The starting design is a 92-residue minibinder against a phosphopantetheine binding protein from Burkholderiaceae.

Target: MTTQTAAPDSNAVQQADRASVTTDDILGMINTWMRERKLAQPSDLNTTFSEAGFDSLDSVELSFFLQDQFGVEIDETVLYNYPTFAALVDYVKARL

Starting design: SESERRFQRYKEFAEALYNSVSDPEAKALIEAQADEWAFDLQPDYDVVDALGISDEEKEERRAAIRAGHLGPMSADLAALFRQVRAILRAAQ

Folding the sequences together gives this model.
Amino acid sequence: MTTQTAAPDSNAVQQADRASVTTDDILGMINTWMRERKLAQPSDLNTTFSEAGFDSLDSVELSFFLQDQFGVEIDETVLYNYPTFAALVDYVKARL
Amino acid sequence: SESERRFQRYKEFAEALYNSVSDPEAKALIEAQADEWAFDLQPDYDVVDALGISDEEKEERRAAIRAGHLGPMSADLAALFRQVRAILRAAQ
Repeated sequence: MTTQTAAPDSNAVQQADRASVTTDDILGMINTWMRERKLAQPSDLNTTFSEAGFDSLDSVELSFFLQDQFGVEIDETVLYNYPTFAALVDYVKARL
Repeated sequence: SESERRFQRYKEFAEALYNSVSDPEAKALIEAQADEWAFDLQPDYDVVDALGISDEEKEERRAAIRAGHLGPMSADLAALFRQVRAILRAAQ
């Protein structure tokens, strides 16, 4: 039975997780989702979703997408409560 | 339970999607999906309702039935978002 921990080097005592999801992983998934919908990538992660051009449908769909991809419990109103990319990424990371 | 919260959350995503669009065809599609979920669960609920067990035990069984539907509901929601966007795009 493997106990899990270490990311890139299991011989380096990284035994809790083989690869934990990072904030960069979460942001990368959001960026891919946005690119598929031709939404402009923000240059500053403190950009709000409204400033990035999200409508209500975009916000609901991204919330669902993140729950589906990461298996975390996400409220359909999450982008309203965590209205920047940085805040959303932190929200998801904290619930992994 | 975590499964029950997720089940409720999927229903809330469908409601939020419904409220995010004004197009009548898109709204009707979303309503039809919610109706289909209810229809899909009902036969199993009917079996549970007929059991000679306590109301608490019945609800535990119903929760397990809902948990078994989470995968299909997630797939249905993903498809629903795509279908709604296609309707809206066609209406432009």

All structures and binding changes described here are computational predictions, not experimental observations.

Binder helices 1 and 3 lie against a mostly helical target surface. On helix 1, F13 rests on target S63, F64 and Q67, A16 on V60 and E76, Y10 on F64, R9 on Q67 and S20 on S56, while R5 forms a salt bridge with E73. On helix 3, F81 covers target L57, V60, E61 and F64, L77 meets F64, S74 hydrogen-bonds to D68, and R85 pairs with D58 and E61.

## Design 1: F to W at position 81

Against the target, the form with F to W at position 81 is predicted to perform far worse than the reference, the best design so far, which here is the starting one. The phenylalanine sits against target L57, V60, E61 and F64, whereas the mutant has no reliable placement. The larger indole probably does not fit this patch. F81 stays.

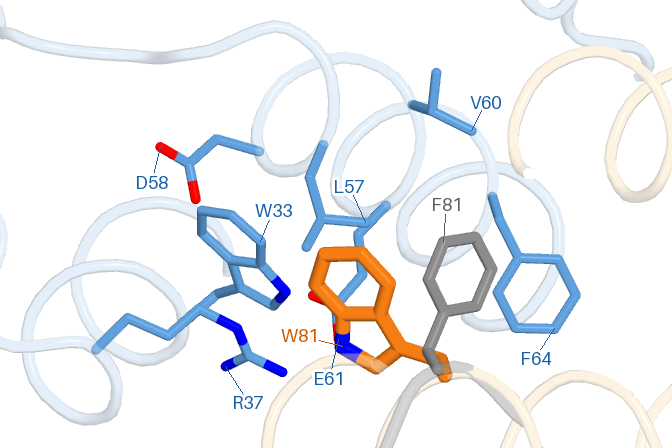
F to W at position 81, laid onto the earlier pose, with the old side chain gray, the new one orange and target residues, including L57, V60, E61 and F64, blue. Dashes in these pictures mark polar contacts in a single prediction; the text follows the consensus of the predictions, so the two can differ.

## Design 2: F to N at position 13

Predicted affinity for F to N at position 13 is compromised. Asparagine still touches target F64 and hydrogen-bonds to Q67, but no longer reaches S63. Elsewhere, binder R85 loses its proximity to target R37. A small amide seems a poor exchange for the ring's broad nonpolar surface, and the mutation is dropped.

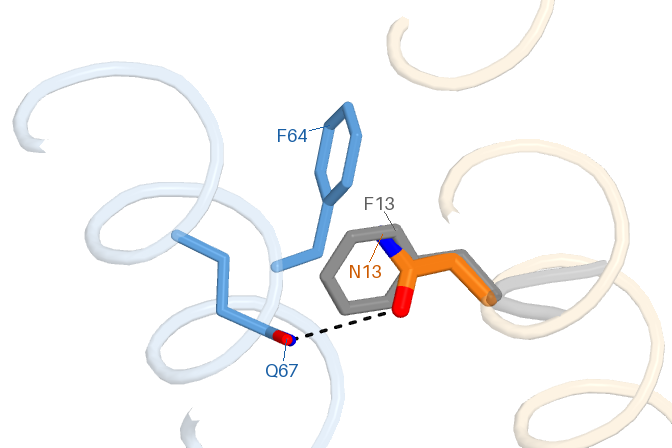
F to N at position 13 with target F64 and Q67, the old binder laid onto the new pose.

## Design 3: A to W at position 16

If the binder carries A to W at position 16, it is expected to bind less strongly. This helix 1 residue keeps its contacts with target V60 and E76 and adds S63 and D75. Touching more of the target need not mean fitting better, and the indole may crowd the interface. The reference is unchanged.

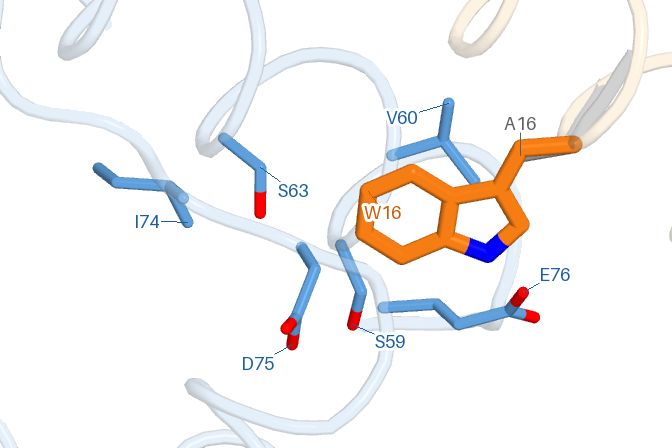
A to W at position 16 with target V60, S63, D75 and E76, the old binder laid onto the new pose.

## Design 4: A to T at position 16

Under A to T at position 16, modelled binding is worse. Threonine retains target V60 but loses E76, and binder S20, a turn along the helix, comes off target S56. A side chain that branches next to the backbone may disturb how helix 1 settles. Alanine is retained.

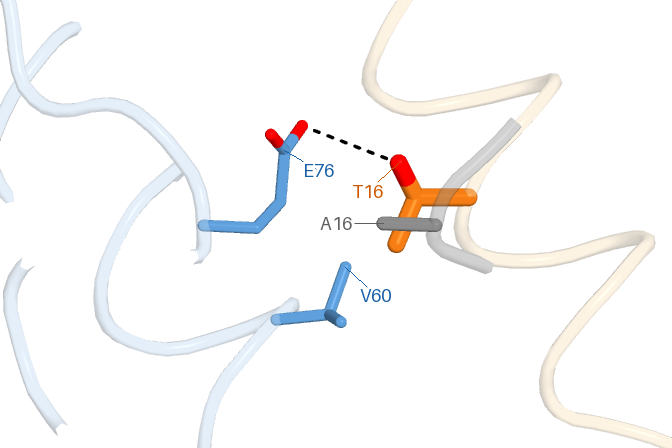
A to T at position 16 beside target V60 and E76.

## Design 5: L to F at position 88

The form with L to F at position 88 is computed to perform far worse than the reference. This helix 3 leucine only grazes target L57, yet the mutant cannot be placed with confidence. So light a contact does not explain so large a loss. L88 stays.

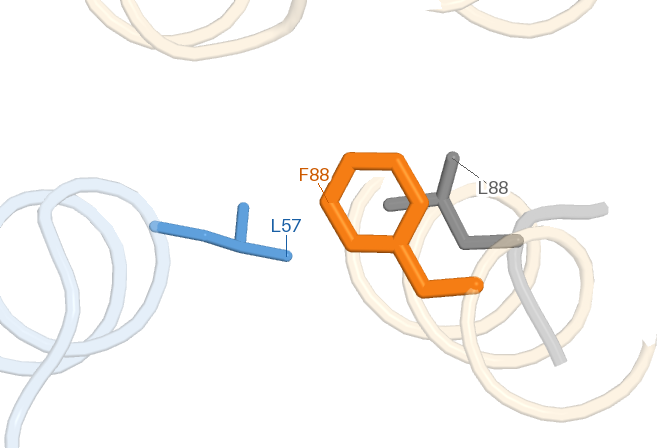
L to F at position 88 near target L57.

## Design 6: A to M at position 16

For A to M at position 16, predicted affinity is reduced. Methionine meets target V60 and E76 just as alanine does, so the contacts offer no explanation. Together with tryptophan and threonine, however, it suggests that there is little room here even for a flexible side chain. The mutation is not kept.

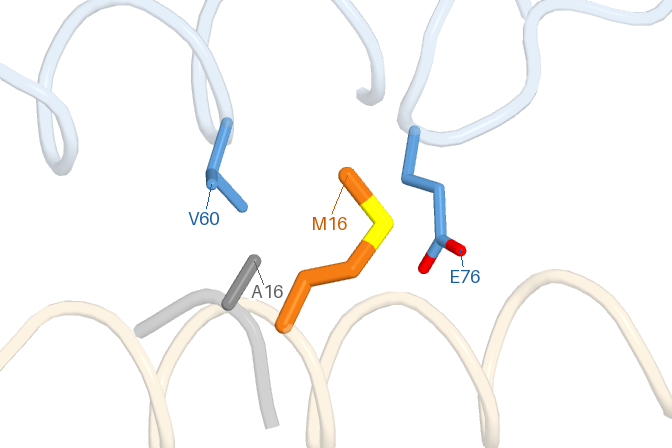
A to M at position 16 with target V60 and E76.

## Design 7: R to E at position 9

With R to E at position 9, the binder is expected to bind much less strongly. The helix 1 arginine lies against target Q67, and no dependable bound arrangement emerges with glutamate. Target E73, D75 and E76 are nearby, so the reversed charge is plausibly repelled. The reference stands.

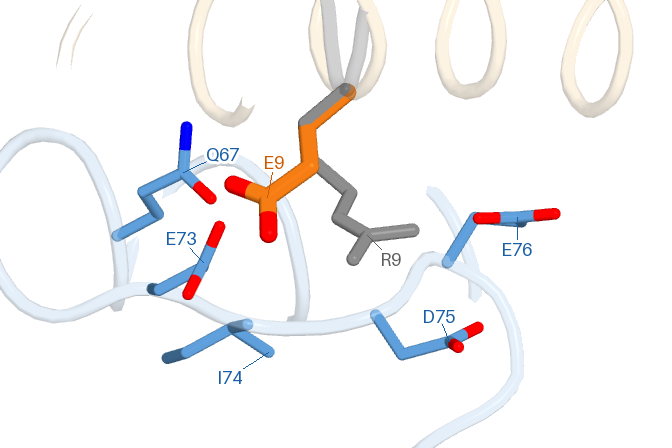
R to E at position 9, laid onto the earlier pose, with target Q67, E73, D75 and E76.

## Design 8: R to K at position 85

Under R to K at position 85, computed binding is far worse. From helix 3, arginine leans on target L57 and forms salt bridges with D58 and E61, despite the like charge of target R37 close by. The lysine mutant's placement is uncertain. Positive charge alone appears insufficient, perhaps because lysine lacks the reach and the flat, multiple hydrogen-bonding head of arginine. R85 stays.

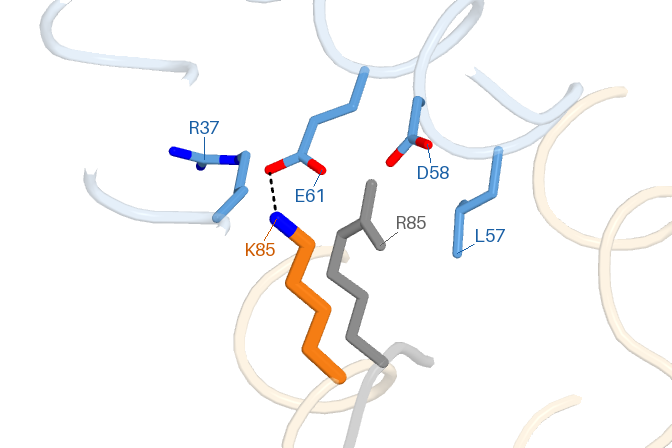
R to K at position 85 among target R37, L57, D58 and E61.

## Design 9: R to Y at position 85

Against the target, the form with R to Y at position 85 is predicted to fall far below the reference. No credible complex is obtained. Tyrosine could in principle cover target L57, but a neutral ring cannot replace the salt bridges to D58 and E61, which is the likely cost. The mutation is discarded.

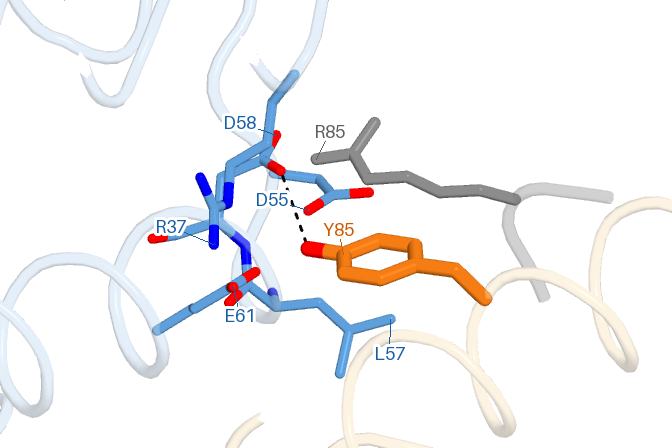
R to Y at position 85 with target R37, D55, L57, D58 and E61.

## Design 10: A to G at position 16

Predicted affinity for A to G at position 16 is essentially unaltered. Without the methyl group, contact with target V60 and E76 becomes faint. Since every larger residue tried here does worse, smallness seems to matter more than the packing alanine supplies. The reference keeps A16.

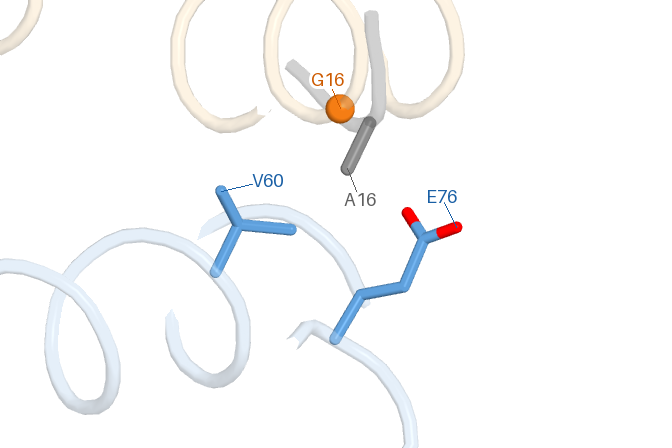
A to G at position 16 facing target V60 and E76.

## Design 11: E to H at position 12

If the binder carries E to H at position 12, it is expected to bind more strongly. The helix 1 glutamate has no persistent target contact, and histidine just brushes target D75 and E76. The gain may owe more to removing a negative charge near this acidic loop than to the new contact. This design becomes the reference.

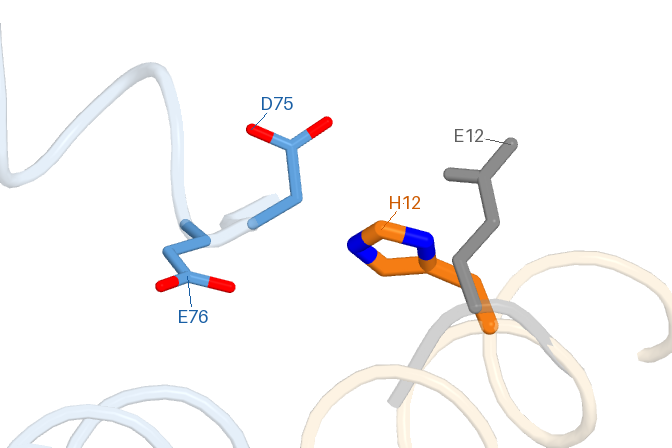
E to H at position 12 near target D75 and E76.

## Design 12: A to D at position 78

Under A to D at position 78, modelled binding is worse. Both side chains only skim target F64 from helix 3, so the contacts do not distinguish them. A carboxylate may be costly beside that hydrophobic ring and a generally acidic surface. The mutation is dropped.

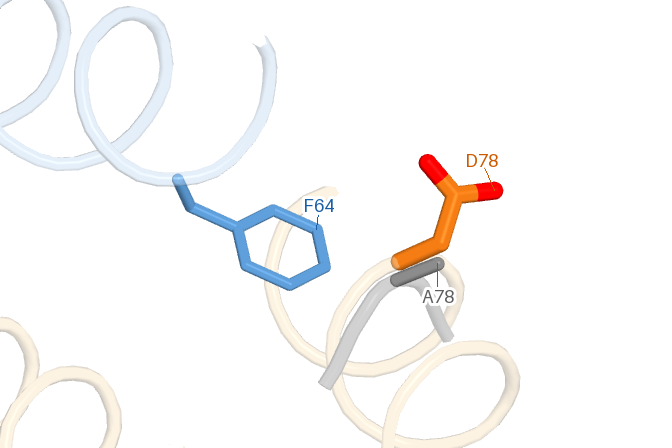
A to D at position 78 next to target F64.

## Design 13: P to I at position 43

The form with P to I at position 43 is predicted to perform better than the reference. The position is in helix 2, and neither residue makes lasting contact with the target, so the interface does not account for the gain. Replacing proline may steady the binder's own helix. The new reference carries H12 and I43.

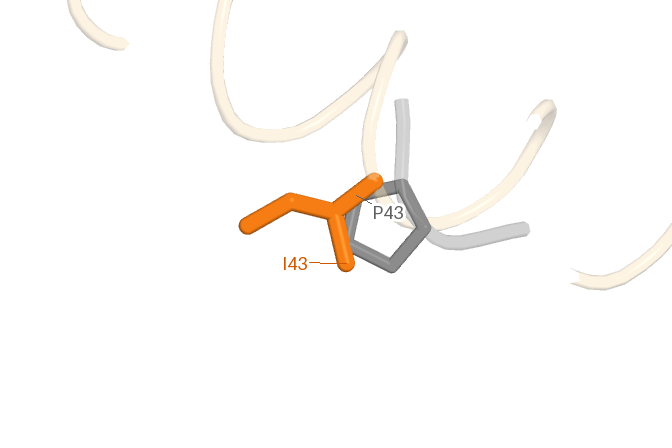
P to I at position 43, with no target residue close enough to be drawn.

## Design 14: F to W at position 13

For F to W at position 13, computed affinity is compromised. Tryptophan holds on to target S63 and F64 and reaches V60 and E76, but leaves Q67. Binder Y10 also loses target F64. With asparagine failing too, the site appears to suit a ring of phenylalanine's size. F13 stays.

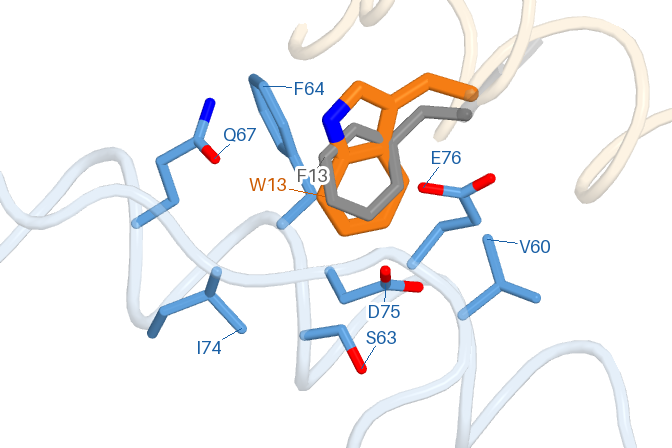
F to W at position 13 with target V60, S63, F64, Q67 and E76, the old binder laid onto the new pose.

## Design 15: S to M at position 20, S to E at position 74

With S to M at position 20 and S to E at position 74, the binder is expected to bind much less strongly. In the reference, S20 touches target S56 and S74 hydrogen-bonds to target D68. The double mutant finds no convincing position on the target. Methionine might crowd helix 1, or glutamate might repel D68, but the effects cannot be separated. Neither is kept.

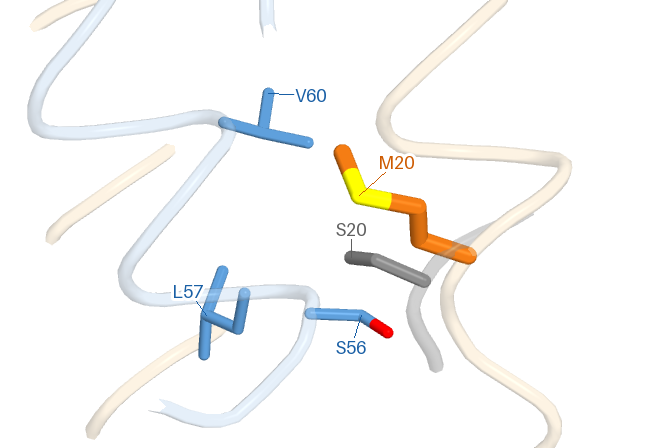
S to M at position 20, laid onto the earlier pose, with target S56, L57 and V60.

## Design 16: R to A at position 85

Under R to A at position 85, predicted binding is far worse, and the binding mode is unresolved. The reference arginine lies against target R37 and L57 while pairing with D58 and E61. Alanine has neither the length nor the charge for this, which supports the reading of the lysine and tyrosine designs. The reference holds.

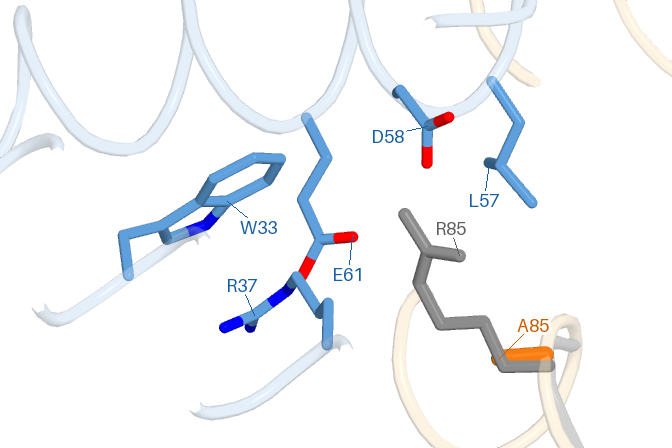
R to A at position 85, laid onto the earlier pose, with target R37, L57, D58 and E61.

## Design 17: S to V at position 74, R to D at position 85

The form with S to V at position 74 and R to D at position 85 is computed to perform far worse than the reference, with no trustworthy placement. Valine lacks the hydroxyl that bonds to target D68, and aspartate would face the like charges of target D58 and E61. Earlier designs suggest that losing R85 is enough, so valine's share is unknown. Both are discarded.

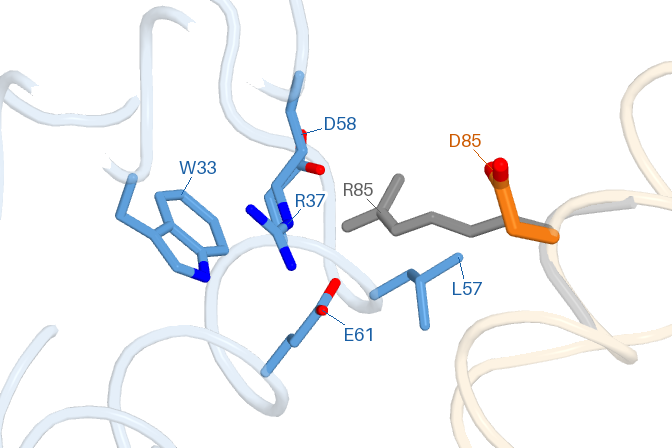
R to D at position 85, laid onto the earlier pose, with target R37, L57, D58 and E61.

## Design 18: R to N at position 9, A to G at position 78

Predicted affinity for R to N at position 9 with A to G at position 78 is improved. In the reference, R9 hydrogen-bonds to target Q67 and rests on Q67 and E73. Asparagine keeps that hydrogen bond and adds one to the backbone of target I74. G78, like alanine, makes only glancing contact with target F64.

Elsewhere, binder F13 trades target Q67 for V60, binder Y10 leaves F64, and binder S74 loses its bond to D68. The short amide may seat helix 1 better against the target loop, but neither mutation is tested alone, so the gain belongs to the pair. Both enter the reference.

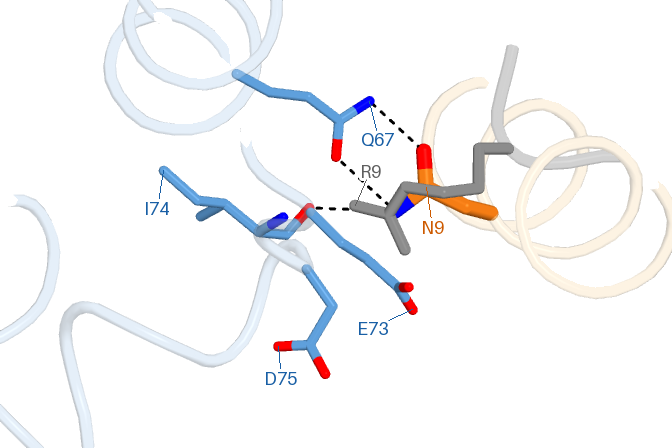
R to N at position 9 with target Q67, E73, I74 and D75.

## Design 19: F to D at position 13

If the binder carries F to D at position 13, it is expected to bind much less strongly. The reference ring spans target V60, S63, F64, I74, D75 and E76. The mutant docks differently, with D13 forming a salt bridge to target R37 while pressed against the like-charged E61. The original site, hydrophobic with an acidic rim, probably cannot accommodate a carboxylate. F13 stays.

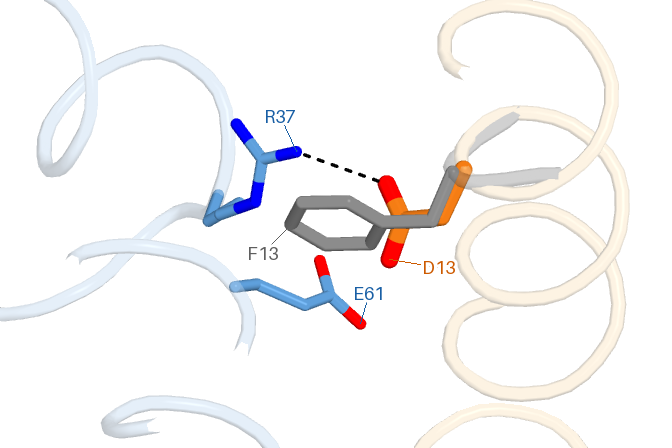
F to D at position 13 with target R37 and E61, the old binder laid onto the new pose.

## The resulting binder

Design 18 is the best overall and is predicted to bind far better than the start. It carries R to N at position 9, E to H at position 12, P to I at position 43 and A to G at position 78, and its interface is modelled with confidence.

Final design: SESERRFQNYKHFAEALYNSVSDPEAKALIEAQADEWAFDLQIDYDVVDALGISDEEKEERRAAIRAGHLGPMSADLGALFRQVRAILRAAQ

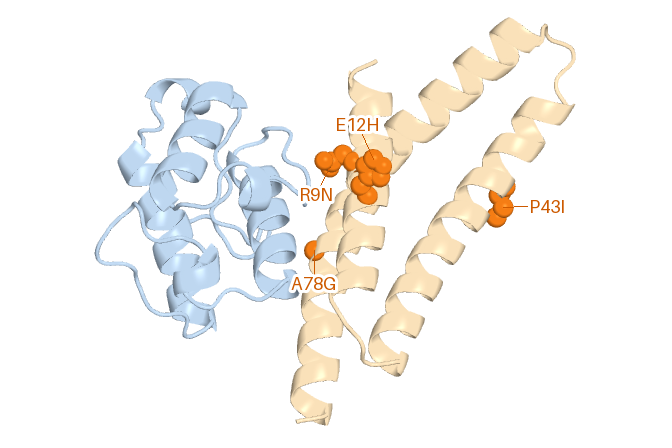
The final complex, with the target pale blue, the binder pale orange and the side chains that differ from the start as orange spheres.

## What this target wants

The predictions favor phenylalanines at binder positions 13 and 81, covering the hydrophobic surface around target V60 and F64, with binder L77 alongside. Tryptophan does worse at both positions, as do the polar residues tried at 13. They also favor arginine at 85, paired with target D58 and E61, where even lysine is no substitute.

Along binder helix 1, they favor alanine or glycine at 16 and histidine over glutamate at 12, with R5 still paired to target E73. Asparagine at 9, bonded to target Q67 and the I74 backbone, is favored in combination with glycine at 78. Away from the interface, isoleucine is preferred to proline at 43.

They argue against added bulk at binder position 16, phenylalanine at 88, and acidic side chains at 9, 13 or 78, which face a target surface already rich in negative charge.